Q: The target is an HTH cro/C1-type domain-containing protein. The site is a leucine-rich helical surface with adjoining loops, and the binder is an antibody Fv.

Target: MSERLANSLKDERARLNLTQADLATLVGVSRKTINTVENEVFVPSALLALKLAAALGKPVEAVFRVEYG

Starting design: VH: QLQLQESGPGLVKPSETLTLTCTVSGGSVSNIFYLWVWIRQPPGKGLEWIGHIFPFGFTNYNPSLKSRVTVSVDTSKNQFSLKLNSVAATDTALYYCAREANQDASTWLDIWGQGTLVTVSS VL: QSALTQPASVSGSPGQSITISCTGTSSNIGRGDYVSWYQQHPGKAPELMIYKVSERPSGVSDRFSGSKSGNTASLTISGLQAEDEADYYCSSSRIGKPTVFGGGTKLTVL

Computed backbone of the complex, before any changes:
Amino acid sequence: MSERLANSLKDERARLNLTQADLATLVGVSRKTINTVENEVFVPSALLALKLAAALGKPVEAVFRVEYG
Amino acid sequence: QLQLQESGPGLVKPSETLTLTCTVSGGSVSNIFYLWVWIRQPPGKGLEWIGHIFPFGFTNYNPSLKSRVTVSVDTSKNQFSLKLNSVAATDTALYYCAREANQDASTWLDIWGQGTLVTVSS
Amino acid sequence: QSALTQPASVSGSPGQSITISCTGTSSNIGRGDYVSWYQQHPGKAPELMIYKVSERPSGVSDRFSGSKSGNTASLTISGLQAEDEADYYCSSSRIGKPTVFGGGTKLTVL
Repeated sequence: MSERLANSLKDERARLNLTQADLATLVGVSRKTINTVENEVFVPSALLALKLAAALGKPVEAVFRVEYG
Repeated sequence: QLQLQESGPGLVKPSETLTLTCTVSGGSVSNIFYLWVWIRQPPGKGLEWIGHIFPFGFTNYNPSLKSRVTVSVDTSKNQFSLKLNSVAATDTALYYCAREANQDASTWLDIWGQGTLVTVSS
Repeated sequence: QSALTQPASVSGSPGQSITISCTGTSSNIGRGDYVSWYQQHPGKAPELMIYKVSERPSGVSDRFSGSKSGNTASLTISGLQAEDEADYYCSSSRIGKPTVFGGGTKLTVL
């Protein structure tokens, strides 16, 4: 299979010197939520994904992508 | 064209609360890609950033003012506001509102209001 | 909170180039925080001149350029003109952190 929602949150966050807690605060979720999204344990809602990309100042497709295999 | 206009009292007494409103026209205060900002400038002095708000509620404030300041958004009126509690003579300044653009988490103030003078005097 | 240091004043003659410095610390400019520059004529609101260290918004003359090295950002104005006489502020800003302004530099055109 299988499709998954890949992301560059960890790389983008680290490049900007933002902690997981900082990013969580920006978009109104828990730090654990950010951690599980970054590690592909949790697939975010479209709303959360759009907020994360907006906080980073990027289009959502630059932060998240569908991958197969 | 997006425009910003400050409004509020020109004179406030010491220990009272200063409330200013910025009206956004030609655009939406709810646009998720912008932050809305307050800056002040005491007469003859430099610019001091006060704070900003994201449309989805994140706020950040100048640490020296944080205990006294609140920034909020009213989407129904397309406005955002500043409250500064317990004002003193040192709060006398020109107050500006501004729009903060965000690209790659770099931010800058691309549109400014004209400013409104607030004098704190008994 | 980190302050950004600018010279209080600089001056130049028409046609010359001048540079205004903006020095921060390793915790802001030195760690890669982006810098923007604002021009303020007397009695007017500030206007954005440079963002993301070196980018110019539409309508800003290419006589204005920006750069950064280490903890210091610089605004360079070439071909100095009388209308360039104004106050100039640098700002260090990044999403999620408080924005910091420099103290301002008065540019006089002789």

How are the mutants compared?

A: All structures and binding effects are computed, not measured. Each mutant is made from and judged against the template, the best design so far. Numbering runs sequentially along each chain.

Q: Light-chain I95 grazes target L18, L26 and A55. How would I to L at position 95 fare?

A: Likely far worse than the template. No reliable pose emerges, so contacts cannot explain why such a conservative substitution costs so much.

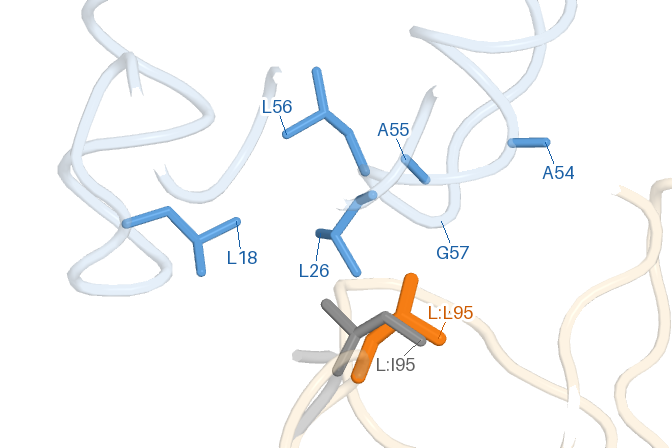
Light-chain I to L at position 95, old side chain gray and new orange, with target L18, L26 and A54 to G57 in blue. Throughout, dashed lines are the polar contacts of just the one model drawn; some don't hold up in repeat predictions, and the text doesn't count them.

Q: Heavy-chain F58 rests on target T25 and L26. Does F to V at position 58 compromise binding?

A: No, predicted binding strengthens greatly, and this becomes the template. Valine meets target L26 and V27, while heavy-chain F33 leaves target A54. An aliphatic side chain may settle here more easily than a rigid ring.

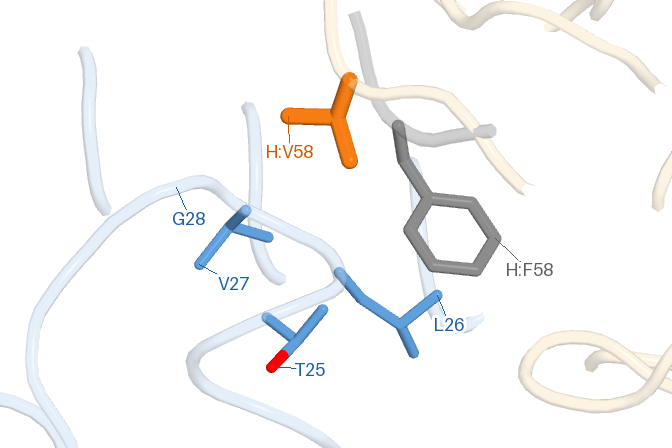
Heavy-chain F to V at position 58, with target T25 to G28.

Q: Heavy-chain F56 lies against target K51. What should I expect from F to I at position 56?

A: Sharply diminished predicted binding. The pose is uncertain, but the long lysine side chain may need a broad aromatic face beside it.

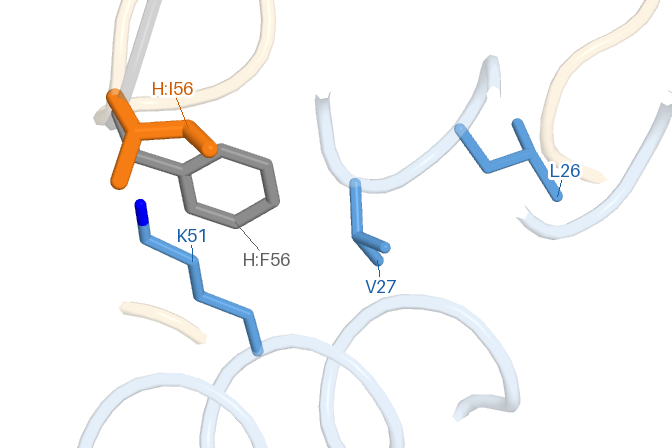
Heavy-chain F to I at position 56, overlaid on the template's pose, with target L26, V27 and K51.

Q: Heavy-chain F54 contacts target A55. Is binding preserved, improved or reduced by F to V at position 54?

A: Greatly reduced, in the prediction. The mutant has no dependable pose; valine may be too short to cover this hydrophobic surface.

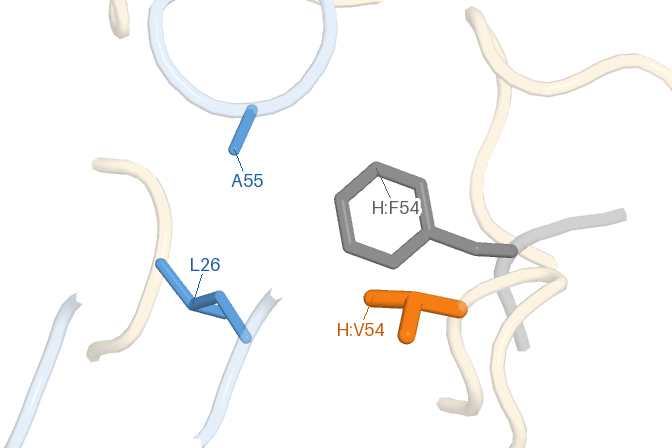
Heavy-chain F to V at position 54, with target L26 and A55.

Q: Heavy-chain A105 touches target L16 and L56, sharing a backbone hydrogen bond with the latter. How would you classify A to G at position 105?

A: Predicted binding increases, and the template takes this substitution. Glycine keeps the hydrogen bond without the packing, and heavy-chain N102 gains contact with target G57. Removing the methyl group may let CDR-H3 sit more comfortably.

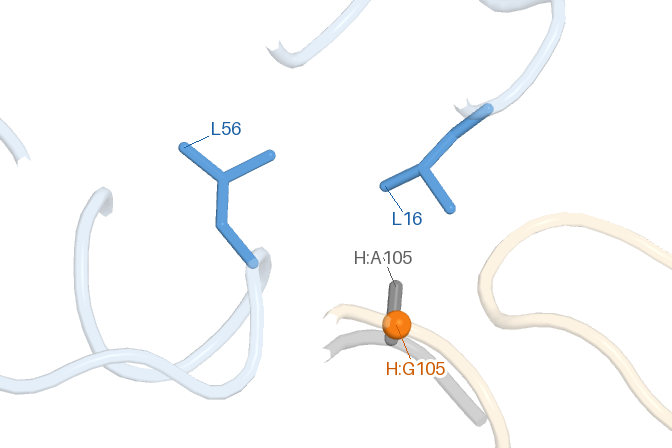
Heavy-chain A to G at position 105, with target L16 and L56.

Q: Heavy-chain V58 now touches target L26. What's the verdict on V to M at position 58?

A: Computationally neutral, so valine stays. Methionine spans target L26, V27 and G28, and heavy-chain I32 reaches target K51. The flexible chain seems to fit without adding much.

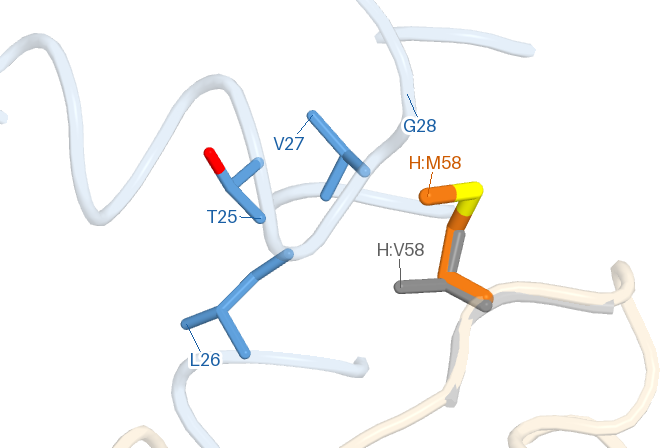
Heavy-chain V to M at position 58, with target T25 to G28.

Q: Light-chain R31 hydrogen-bonds to the backbone of target R15. How would R to Y at position 31 fare?

A: Likely on par with the template, which keeps arginine. Tyrosine leans on target N17, perhaps offsetting the lost bond.

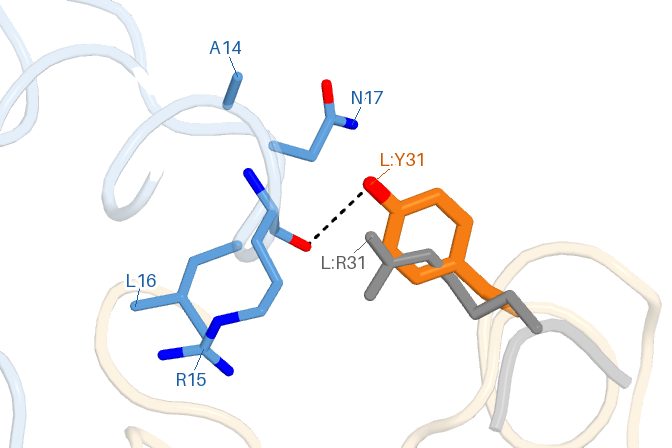
Light-chain R to Y at position 31, with target A14 to N17.

Q: Heavy-chain F54 now contacts target L26 and A55. Does F to Y at position 54 compromise binding?

A: Yes, modelled binding weakens. Tyrosine retains both contacts and light-chain I95 gains target L16, so the contacts offer no explanation. The hydroxyl may be unwelcome in nonpolar surroundings.

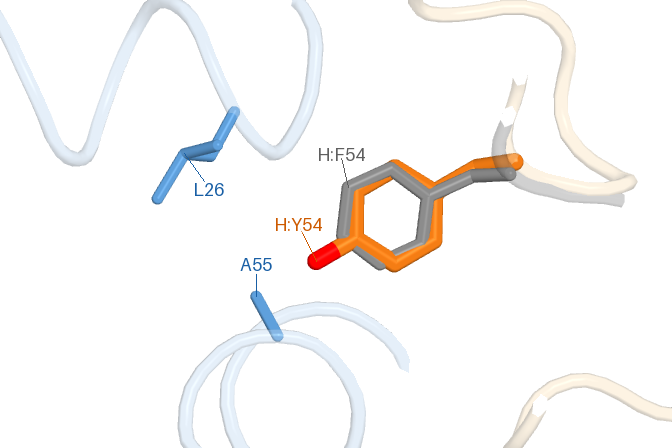
Heavy-chain F to Y at position 54, with target L26 and A55.

Q: Returning to light-chain R31 and its bond to target R15, what is the expected effect of R to L at position 31?

A: Essentially none, and the template stands. Leucine only brushes target N17, suggesting that arginine's hydrogen bond contributes little.

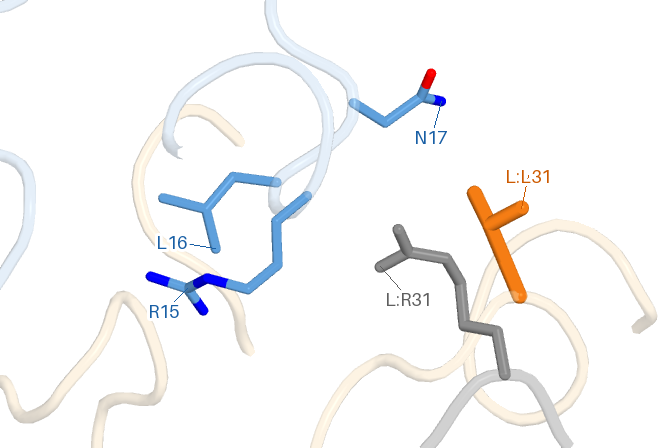
Light-chain R to L at position 31, with target R15, L16 and N17.

Q: Light-chain I95 now sits against target L26. Is binding preserved after I to W at position 95?

A: It is predicted to fall steeply. No convincing pose results; the bulky indole may not fit isoleucine's space.

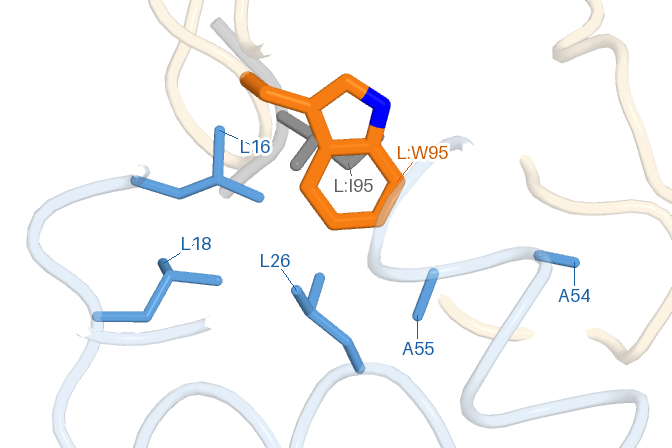
Light-chain I to W at position 95, with target L16, L18, L26, A54 and A55.

Q: With heavy-chain F54 covering target L26 and A55, how would you classify F to L at position 54?

A: Computed binding decreases. Leucine holds target L26 but loses A55, and heavy-chain N102 slips off target G57. Hydrophobicity alone apparently cannot replace the phenyl ring's reach.

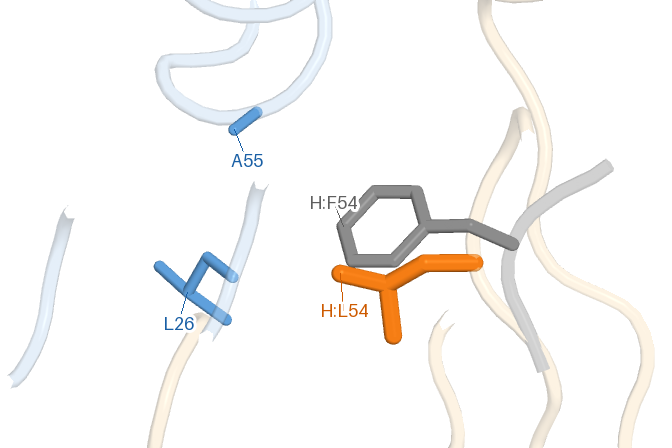
Heavy-chain F to L at position 54, with target L26 and A55.

Q: Heavy-chain G105 hydrogen-bonds backbone to backbone with target L56. What's the verdict on G to T at position 105?

A: Unfavourable, with far weaker predicted binding. Threonine keeps that bond and presses on target L16 and L56, but heavy-chain D104 loses its backbone hydrogen bond to target R15. A branched side chain probably displaces the loop, consistent with glycine outranking alanine.

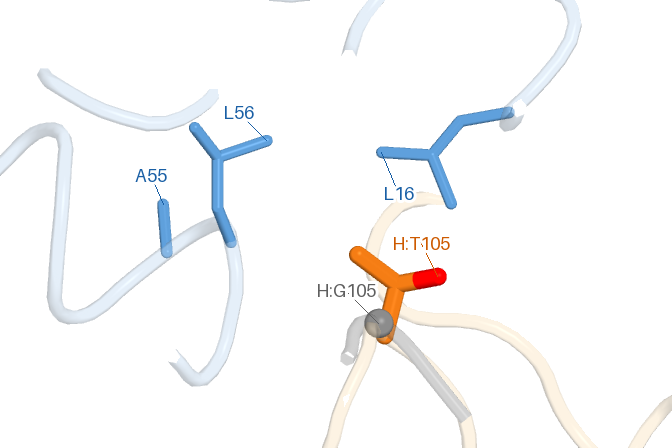
Heavy-chain G to T at position 105, with target L16, A55 and L56.

Q: Heavy-chain F56 still lies against target K51. How would F to W at position 56 fare?

A: Likely better, making this the template. Tryptophan contacts target V27, K51 and A54 and hydrogen-bonds to the backbone of target L26. Its wider face and ring NH, a donor phenylalanine lacks, plausibly both help.

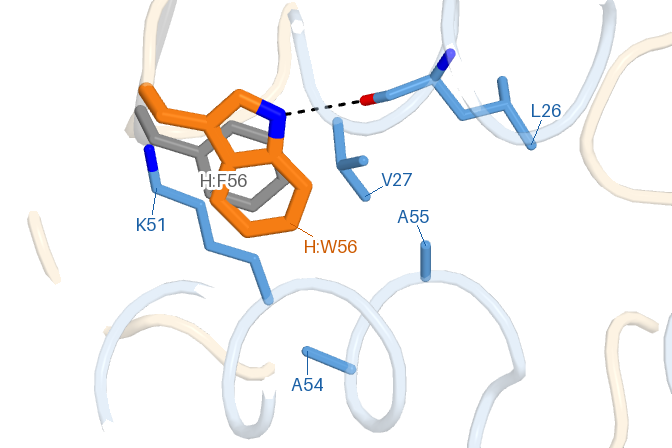
Heavy-chain F to W at position 56, with target L26, V27, K51, A54 and A55.

Q: Heavy-chain I32 contacts target L50, K51 and A54. Does I to L at position 32 compromise binding?

A: No, predicted binding is intact, though isoleucine stays. Leucine merely skims target L50 and A54, while heavy-chain W56 picks up target A55, possibly compensating.

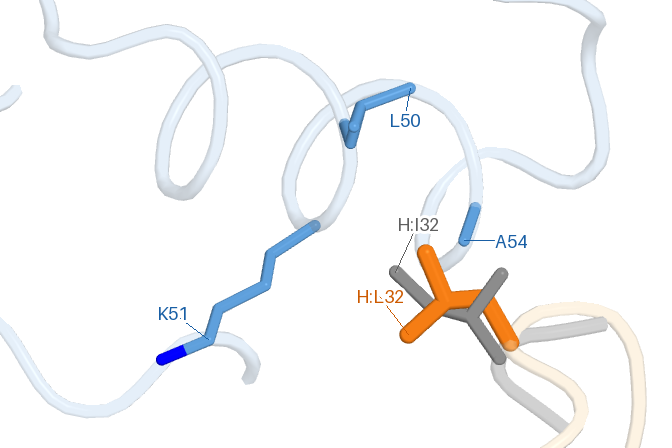
Heavy-chain I to L at position 32, with target L50, K51 and A54.

Q: Light-chain G96 scarcely reaches target L18 and L26. What should G to D at position 96 do?

A: No real effect is expected, so glycine remains. Aspartate rests on target L18, and heavy-chain W56 adds target A55. There seems to be room here, but little to gain.

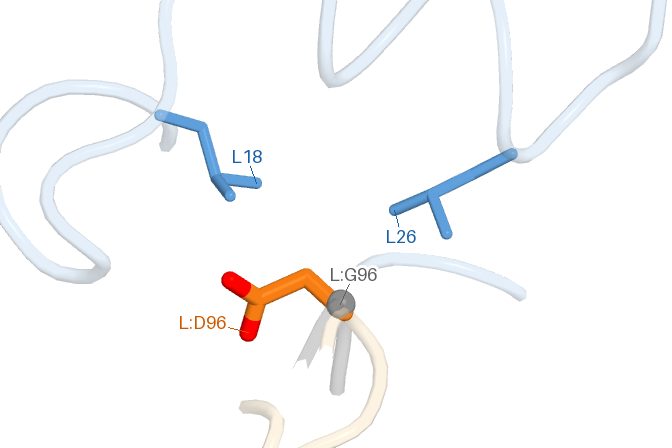
Light-chain G to D at position 96, with target L18 and L26.

Q: Light-chain I95 touches target L26. Is binding preserved, improved or reduced by I to Y at position 95?

A: Severely reduced, by prediction. Without a trustworthy pose the cause is unclear, but this position may need isoleucine's particular branching.

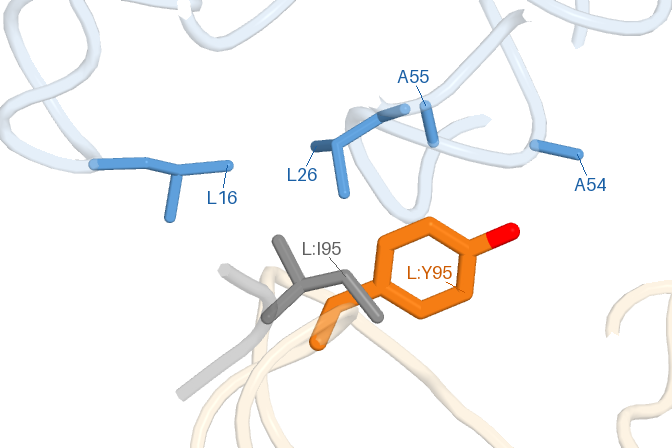
Light-chain I to Y at position 95, with target L16, L26, A54 and A55.

Q: Heavy-chain Q103 grazes target G57. How would you classify Q to R at position 103?

A: Modelled binding is about unchanged, and glutamine stays. Arginine also just grazes target G57, while heavy-chain W56 gains target A55. The side chain at 103 probably contributes little.

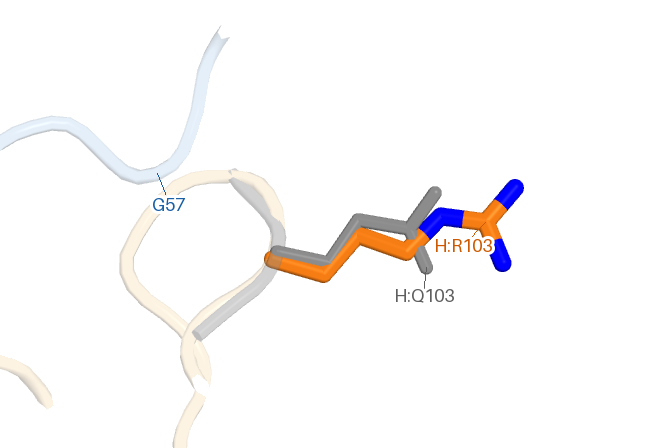
Heavy-chain Q to R at position 103, with target G57.

Q: Which design ranks highest overall?

A: The one with three heavy-chain substitutions: F to V at position 58, A to G at position 105 and F to W at position 56. Its predicted binding is far better than the starting design's, and its interface is modelled with confidence.

Sequence: VH: QLQLQESGPGLVKPSETLTLTCTVSGGSVSNIFYLWVWIRQPPGKGLEWIGHIFPWGVTNYNPSLKSRVTVSVDTSKNQFSLKLNSVAATDTALYYCAREANQDGSTWLDIWGQGTLVTVSS VL: QSALTQPASVSGSPGQSITISCTGTSSNIGRGDYVSWYQQHPGKAPELMIYKVSERPSGVSDRFSGSKSGNTASLTISGLQAEDEADYYCSSSRIGKPTVFGGGTKLTVL

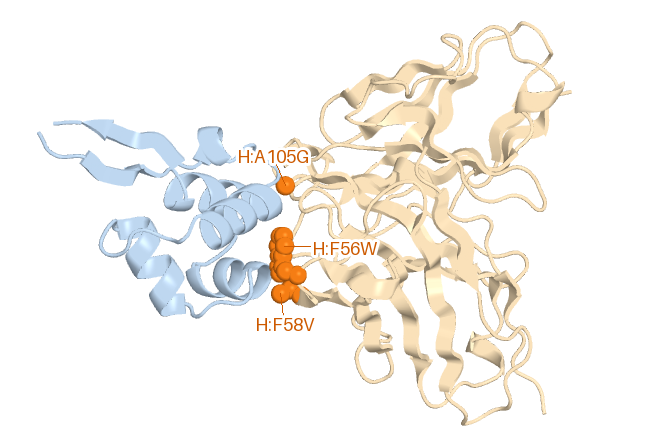
The final complex, target pale blue and binder pale orange, with side chains differing from the start as orange spheres.

Q: What does this target want from a binder?

A: The predictions favour well-fitted hydrophobic cover around target L26. In the heavy chain, that means phenylalanine at 54, tryptophan at 56 and valine or methionine at 58. In the light chain, it means isoleucine at 95.

They also favour glycine at heavy-chain 105, in a loop that follows the target's backbone. Heavy-chain N102 hydrogen-bonds to target A54 and A55, heavy-chain G105 to target L56, and heavy-chain D104 to target R15 and G57, with a salt bridge to target K58. Light-chain R94 bonds to the backbone of target L16. Of these four binder positions, only 105 is probed by substitution.

Heavy-chain 32 and 103 and light-chain 31 and 96 tolerate the substitutions examined. The predictions argue against leucine or large aromatics at light-chain 95 and, in the heavy chain, against valine, leucine or tyrosine at 54, isoleucine at 56, phenylalanine at 58 and added bulk at 105.